# Mutations in a nanobody designed against protein-disulfide reductase

Target, protein-disulfide reductase: DKVVGLYFSAHWCPPCRQFTPVLRDFYGELEDSGEFEVVFVSFDRSEADLKKYMDEAHGDWYYVPFGSPKIQELATKYGVSGIPALIIIKGDGKEITKNGRADVQGKPPKAALSAWKAA

Starting nanobody, numbered sequentially along the chain: QVQLVESGGGVVQPGRSLRLSCAASGFTFSNGRMGWYRQAPGKQRELVASIYIYDGKTNYADSVKGRFTISRDNSKNTMYLQMNSLKPEDTAVYYCAKKELTEDGGSKRYWGQGTQVTVSS

This is the structural model for those sequences.
């Protein structure tokens, strides 16, 4: 089963801009295995800002289109109150951990993925 | 729409070099990753090297590290693969690829037509 990282972030957020390249490199090591996917959930204030942010720093992953009600729905469902946040879920939406950012920063990619899949 | 055209393949002796080019157009986003893949007869297509368009960060398969170098010329919208110290096991059709984000939040990977590299004595 695929593990999904819901990445709540925005271009106006300095810690987000610092973390995004780290996540990009992490994702790049796992991308072709098909076992890990990222969906960017943007708190940017315009579609232009969302796209600029993706162009500047993001990996080649999915995003929730600007203006979609899914942005707030996902933030509420997973209890996101601050950004950057990386919520790790299973393909069916079951939450694995809210500590994805720490896992990405503290573990080699394959080790992090193994831990997420074992949960 | 994303269009990818490879060139530079050929037949060379072991130990020699080739440089592949991939001319790209039609990007929706300026960031993302382009890559070179290869497929030898009877084998699955495998990633050889990749490069992020925005900052130039690169990745390589273990089998080519130290021998191959991926690069990009942003002014020509062209990606390159410099292949040094070629070995018979590098014989394959080489493809460039780009993952393109769609406006509905999805993605699609686009492939070039491929260019044959044959390493034989």
């Amino acid at each position: 089963d695929k593990v999904v990282g819901l990445y709540f972030s925005a271009h106006w957020c300095p810690p987000c801009r610092q973390f995004t390249p780290v996540l990009r490199d992490f994702y790049g090591e796992l991308e072709d295995s098909g076992e890990f996917e990222v969906v960017f959930v943007s708190f940017d204030r315009s579609e232009a800002d969302l796209k600029k942010y993706m162009d500047e720093a993001h990996g080649d992953w999915y995003y929730v289109p600007f203006g979609s009600p899914k942005i707030q729905e996902l933030a509420t469902k997973y209890g996101v109150s601050g950004i950057p946040a990386l919520i790790i879920i299973k393909g069916d939406g079951k939450e694995i951990t809210k500590n994805g950012r720490a896992d990405v920063q503290g573990k080699p990619p394959k080790a992090a993925l193994s831990a997420w899949k074992a949960a | 729409q994303v269009q990818l055209v490879e060139s530079g393949g050929g037949v060379v002796q072991p130990g020699r070099s080739l440089r592949l080019s991939c001319a790209a157009s039609g990007f929706t986003f300026s960031n993302g990753r382009m890559g070179w893949y290869r497929q030898a007869p009877g084998k699955q297509r495998e990633l050889v090297a990749s490069i992020y368009i925005y900052d130039g960060k690169t990745n390589y398969a273990d089998s080519v590290k130290g021998r191959f170098t991926i690069s990009r010329d942003n002014s020509k919208n062209t990606m390159y693969l410099q292949m040094n110290s070629l070995k018979p096991e590098d014989t394959a059709v080489y493809y460039c690829a780009k993952k393109e984000l769609t406006e509905d939040g999805g993605s699609k990977r686009y492939w070039g037509q491929g260019t044959q590299v044959t390493v034989s004595s």

All structures and changes in binding described here are computed predictions, not measurements.

## Trial 1: p.Lys57Arg + p.Asp104Glu

Binder Lys57, in CDR2, forms a salt bridge with target Asp25, while CDR3 Asp104 only grazes target Pro65. Relative to the starting design, the variant is predicted to bind far worse, and it is discarded. No reliable bound structure emerges, so contacts cannot explain why these charge-preserving mutations fare so poorly.

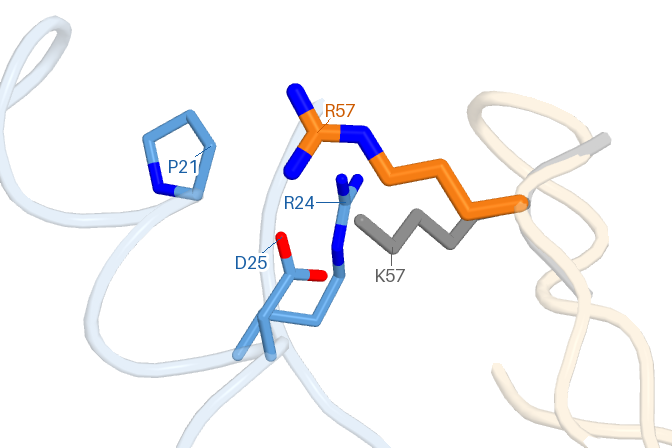
p.Lys57Arg overlaid on the earlier pose, with the old side chain gray, the new one orange, and target Pro21, Arg24 and Asp25 blue. Throughout, dashed lines are the polar contacts of just the one model drawn; the text counts only contacts that most of the models share.

## Trial 2: p.Tyr54Arg

CDR2 Tyr54 rests against target Glu56. For this variant, we expect much stronger binding than for the starting design, and it becomes the best design so far. Arg54 keeps that contact and adds a hydrogen bond to the backbone of target Asp55, although binder Lys57 loses its packing against target Asp25. A long, positive hydrogen-bond donor probably suits this acidic patch.

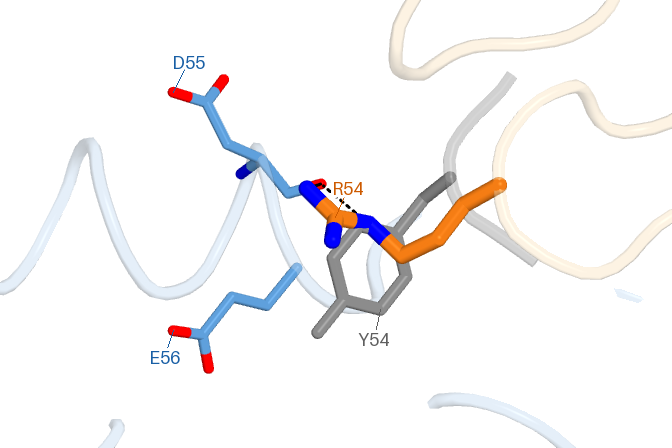
p.Tyr54Arg beside target Asp55 and Glu56.

## Trial 3: p.Gly32Glu + p.Glu103Arg + p.Asp104Asn

CDR1 Gly32 and CDR3 Glu103 and Asp104 lightly touch target Asp60, Tyr63 and Pro65, respectively. The takeaway is that predicted binding deteriorates sharply, and the mutations are dropped. The variant cannot be placed with confidence. Repulsion between binder Glu32 and target Asp60 is one possible cause.

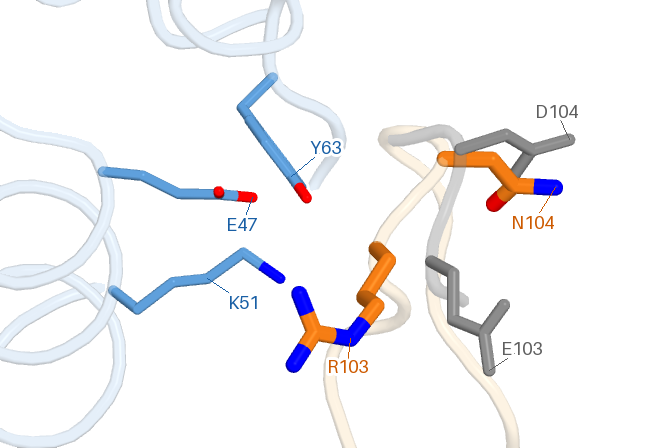
p.Glu103Arg + p.Asp104Asn with target Glu47, Lys51 and Tyr63.

## Trial 4: p.Leu101Phe + p.Thr102Pro

In CDR3, Leu101 lies against target Met54 and Tyr63, and the backbone of Thr102 hydrogen-bonds to that tyrosine. With these mutations, the modelled interaction is severely undermined, and neither is kept. No dependable pose results. The bulkier phenylalanine may fit poorly, or proline may distort the loop.

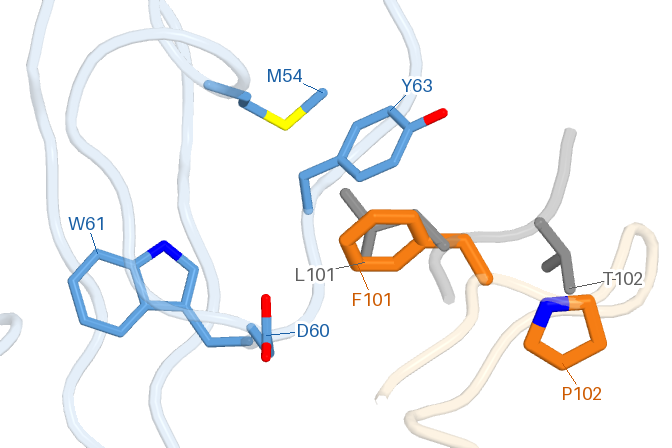
p.Leu101Phe + p.Thr102Pro overlaid on the earlier pose, with target Met54, Asp60, Trp61 and Tyr63.

## Trial 5: p.Leu101Ala + p.Gly105Leu + p.Gly106Val

Binder Leu101 contacts target Met54 and Tyr63. Further along CDR3, Gly105 shares a backbone hydrogen bond with target Tyr63, and Gly106 brushes target Tyr62. Introduced together, the mutations give a badly compromised predicted affinity and are set aside.

Ala101 now touches target Asp60 instead, and Leu105 trades the backbone bond for packing against target Val39 and Tyr62. Binder Lys99 switches its salt bridge from target Glu31 to Glu37. The loop appears to rearrange at a cost that new hydrogen bonds to target Tyr63 do not repay.

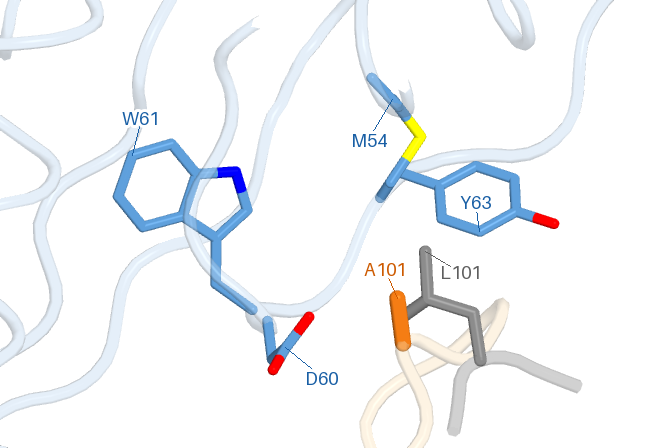
p.Leu101Ala among target Met54, Asp60, Trp61 and Tyr63.

## Trial 6: p.Arg33Tyr

CDR1 Arg33 forms salt bridges with target Glu31 and Asp32, and its backbone hydrogen-bonds to target Asp60. The mutation is flagged for a large predicted affinity loss, so Arg33 stays. No convincing complex is obtained, plausibly because neutral tyrosine cannot balance the acidic pair.

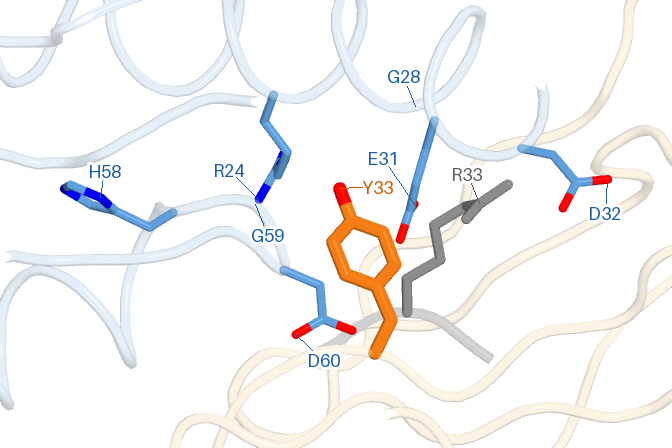
p.Arg33Tyr with target residues including Glu31, Asp32 and Asp60.

## Trial 7: p.Leu101Val

CDR3 Leu101 sits against target Met54 and Tyr63. Relative to the best design so far, the valine variant is predicted to bind better, and it is carried forward.

Val101 contacts target Asp60 and Tyr63. Binder Ser107 gains a hydrogen bond to the backbone of target Asp60, binder Lys57 again leans on target Asp25, and binder Thr102 loses its backbone bond to target Tyr63. Valine may be compact enough to let the loop settle while still reaching the tyrosine, which alanine does not in trial 5.

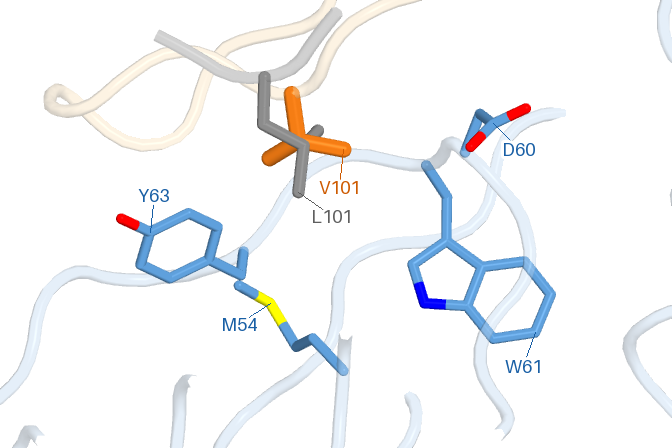
p.Leu101Val among target Met54, Asp60, Trp61 and Tyr63.

## Trial 8: p.Asp104Tyr + p.Arg109Tyr

In CDR3, Asp104 grazes target Pro65, and Arg109 forms salt bridges with target Glu31 and Asp32. We expect much weaker binding than for the best design so far, which stands.

The binder shifts on the target. Tyr104 meets target Val39 and Tyr62 and bonds to the backbone of target Tyr63, but Tyr109 finds no lasting partner. Binder Arg33, Tyr37 and Tyr52 also lose contacts. The added CDR3 packing probably cannot offset these losses and the missing salt bridges.

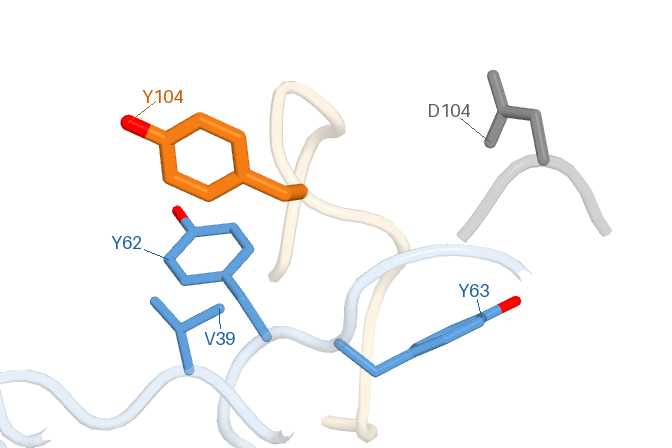
p.Asp104Tyr with target Val39, Tyr62 and Tyr63, the old binder overlaid on the new pose.

## Trial 9: p.Gly32Ala + p.Tyr52Val + p.Arg109Gly

Binder Gly32 skims target Asp60, CDR2 Tyr52 lies along target Arg24 and hydrogen-bonds to its backbone, and binder Arg109 pairs with target Glu31 and Asp32. The upshot is that computed binding deteriorates greatly, and the set is rejected. No trustworthy pose is found. Removing the tyrosine and arginine anchors is a likely cause, though the mutations cannot be separated.

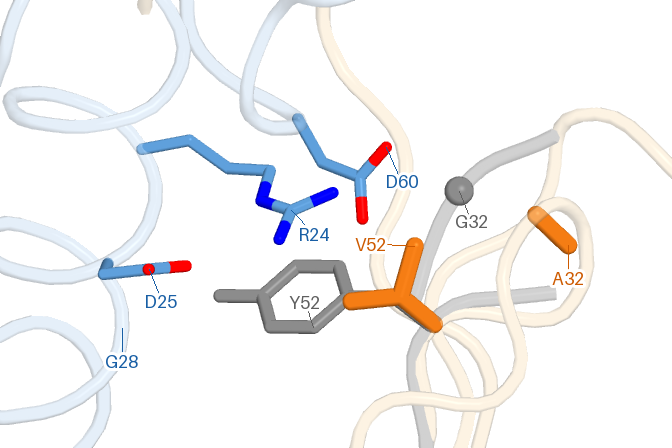
p.Gly32Ala + p.Tyr52Val overlaid on the earlier pose, with target Arg24, Asp25, Gly28 and Asp60.

## Trial 10: p.Glu103Asp + p.Gly106Arg

At this stage, CDR3 Glu103 forms a salt bridge with target Lys51 and a backbone hydrogen bond to target Tyr63, but lies near the like-charged target Glu47. Binder Gly106 brushes target Tyr62. Owing to the pair, the modelled interaction is reinforced, and both mutations are kept.

The shorter Asp103 preserves both bonds without approaching Glu47. Arg106 packs against target Tyr62, and binder Ser107 gains contact with target Trp61. Reduced repulsion, added packing or both may be responsible.

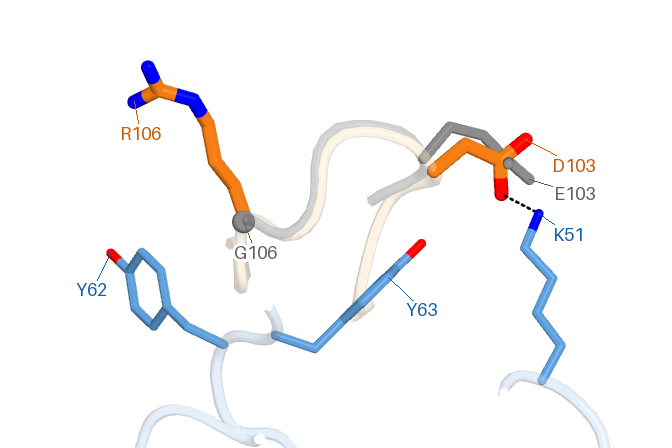
p.Glu103Asp + p.Gly106Arg with target Lys51, Tyr62 and Tyr63.

## Trial 11: p.Gly105Leu + p.Ser107Arg

CDR3 Gly105 bonds backbone to backbone with target Tyr63. Binder Ser107 hydrogen-bonds to the backbone of target Asp60 and touches target Trp61 and Tyr62. Introduced into the binder, the pair leaves predicted affinity heavily compromised and is dropped.

Arg107 adds a salt bridge with target Glu37 and a hydrogen bond to target Tyr27, while binder Lys99 loses its own bond to Tyr27. Leu105 contacts target Tyr63 and Pro65 without the backbone bond, and binder Arg106 leaves target Tyr62. The new contacts seem to displace more valuable ones.

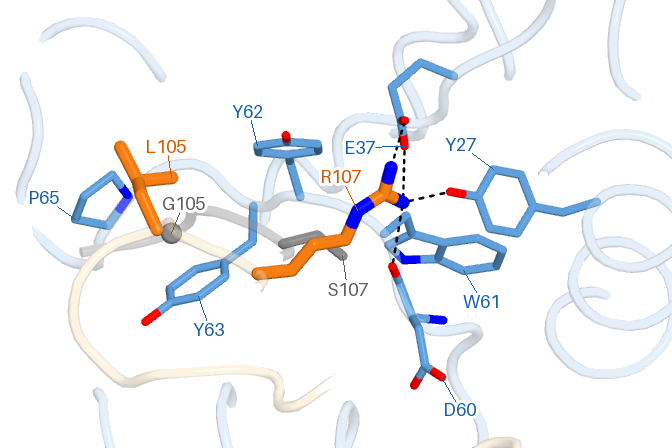
p.Gly105Leu + p.Ser107Arg with target residues including Tyr27, Glu37, Tyr63 and Pro65.

## Trial 12: p.Asn31Arg + p.Asp55Arg

CDR1 Asn31 hydrogen-bonds to target Asp55, while the binder's own Asp55, in CDR2, forms a salt bridge with target Arg24. The prediction flags a large possible affinity loss, and neither mutation is retained. The binding mode is unresolved, but placing a positive charge opposite target Arg24 probably turns attraction into repulsion.

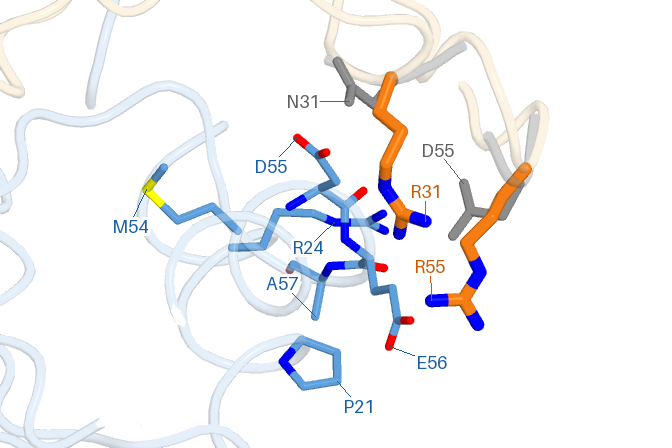
p.Asn31Arg + p.Asp55Arg overlaid on the earlier pose, with target residues including Arg24, Asp55 and Glu56.

## Trial 13: p.Glu100Leu + p.Thr102Ser + p.Ser107Pro

In CDR3, Glu100 has no stable target contact and Thr102 hardly reaches target Tyr63. Binder Ser107 contacts target Trp61, Tyr62 and the Asp60 backbone. Relative to the best design so far, the variant is expected to bind better, and all three mutations are carried forward.

Leu100 and Ser102 remain peripheral. Pro107 keeps the aromatic contacts but lacks the hydrogen bond to the target Asp60 backbone, which binder Lys99 now makes. Proline may stiffen the loop, and removing a negative charge may help near this acidic surface, but neither effect is isolated.

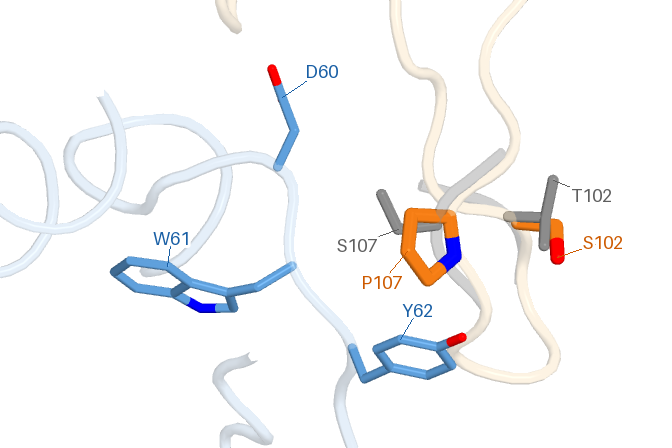
p.Thr102Ser + p.Ser107Pro with target Asp60, Trp61 and Tyr62.

## Trial 14: p.Arg33Tyr

In the updated binder, Arg33 still bridges target Glu31 and Asp32 and bonds through its backbone to target Asp60. We expect weaker binding than for the best design so far, so arginine remains. This time a pose is obtained: Tyr33 rests on target Gly28 and keeps the backbone bond, while binder Tyr52 moves its hydrogen bond from the backbone of target Arg24 to that of His58. The lost salt bridges are again the likely cause.

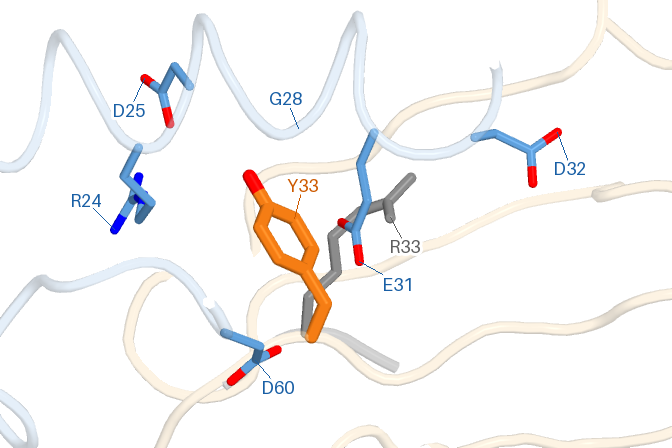
p.Arg33Tyr with target residues including Gly28, Glu31, Asp32 and Asp60.

## Trial 15: p.Arg54Tyr + p.Asp55Phe + p.Pro107Ala

Binder Arg54 engages target Asp55 and Glu56, binder Asp55 pairs with target Arg24, and binder Pro107 lies against target Trp61 and Tyr62. In short, predicted binding deteriorates steeply, and the set is discarded. No reliable complex emerges. Reversing the favorable mutation of trial 2 and removing a salt bridge probably both contribute; the share of Ala107 is unclear.

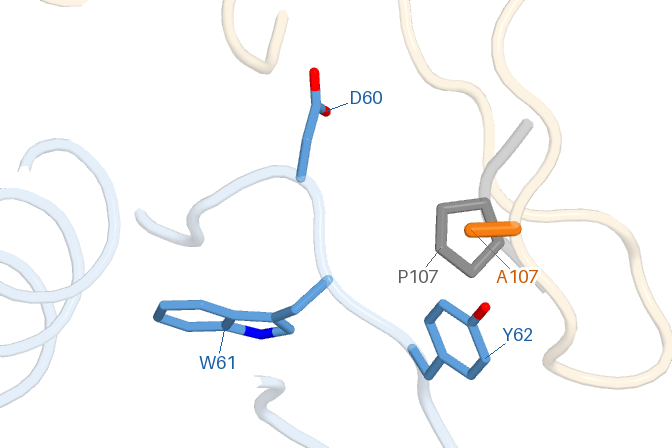
p.Pro107Ala beside target Asp60, Trp61 and Tyr62.

## Trial 16: p.Ser102Val + p.Gly105Ile + p.Arg106Gly

In CDR3, Ser102 grazes target Tyr63, Gly105 bonds to that residue's backbone, and Arg106 rests on target Tyr62. With these mutations, the modelled interaction is undermined, and they are not kept.

Val102 has no steady partner, and Ile105 and Gly106 only skim target Tyr62. Binder Asp103 now bonds to target Tyr63 through its side chain instead of its backbone, and binder Asn31 loses its hydrogen bond to target Asp55. A looser hold by CDR3 may explain the decline.

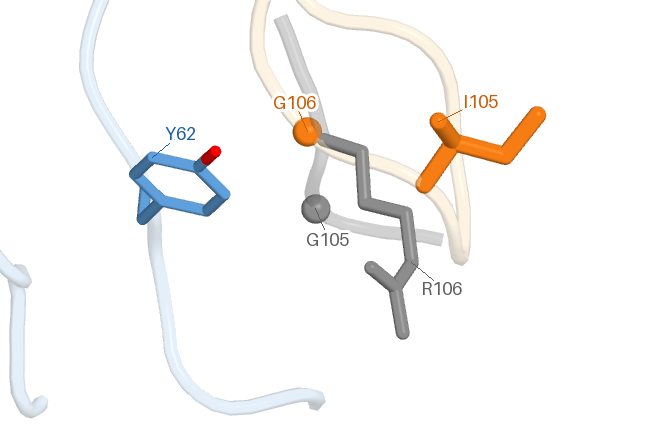
p.Gly105Ile + p.Arg106Gly beside target Tyr62, the old binder overlaid on the new pose.

## p.Tyr54Arg + p.Glu100Leu + p.Leu101Val + p.Thr102Ser + p.Glu103Asp + p.Gly106Arg + p.Ser107Pro

The best design overall combines trials 2, 7, 10 and 13. Its interface is modelled with confidence, and it is predicted to bind far better than the starting nanobody.

Final sequence: QVQLVESGGGVVQPGRSLRLSCAASGFTFSNGRMGWYRQAPGKQRELVASIYIRDGKTNYADSVKGRFTISRDNSKNTMYLQMNSLKPEDTAVYYCAKKLVSDDGRPKRYWGQGTQVTVSS

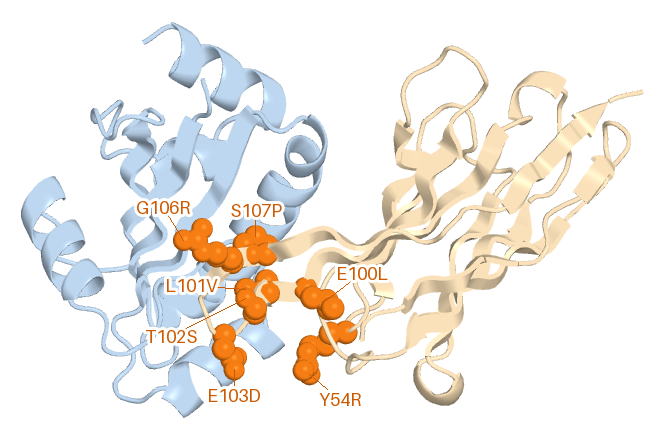
The whole final complex, with the target pale blue, the binder pale orange and the side chains that differ from the start as orange spheres.

Against this largely acidic site, the predictions favor positive side chains on the binder: Arg33, Lys99 and Arg109 around target Glu31 and Asp32, Lys57 at target Asp25, Lys98 at target Asp60, and Arg54 at target Asp55 and Glu56. Single mutations directly support Arg33 and Arg54. Charge matching is local, however, since binder Asp55 and Asp103 face target Arg24 and Lys51. Binder Asn31, Tyr52 and framework Tyr37 add hydrogen bonds and packing.

Along target Asp60 to Tyr63, the predictions favor a CDR3 with compact, hydrophobic Val101 and, on evidence from combined mutations only, Gly105 for backbone pairing and Arg106 and Pro107 against the aromatic rings. They disfavor variants that remove established salt bridges or put a bulky side chain at binder position 105, even when new contacts form in exchange.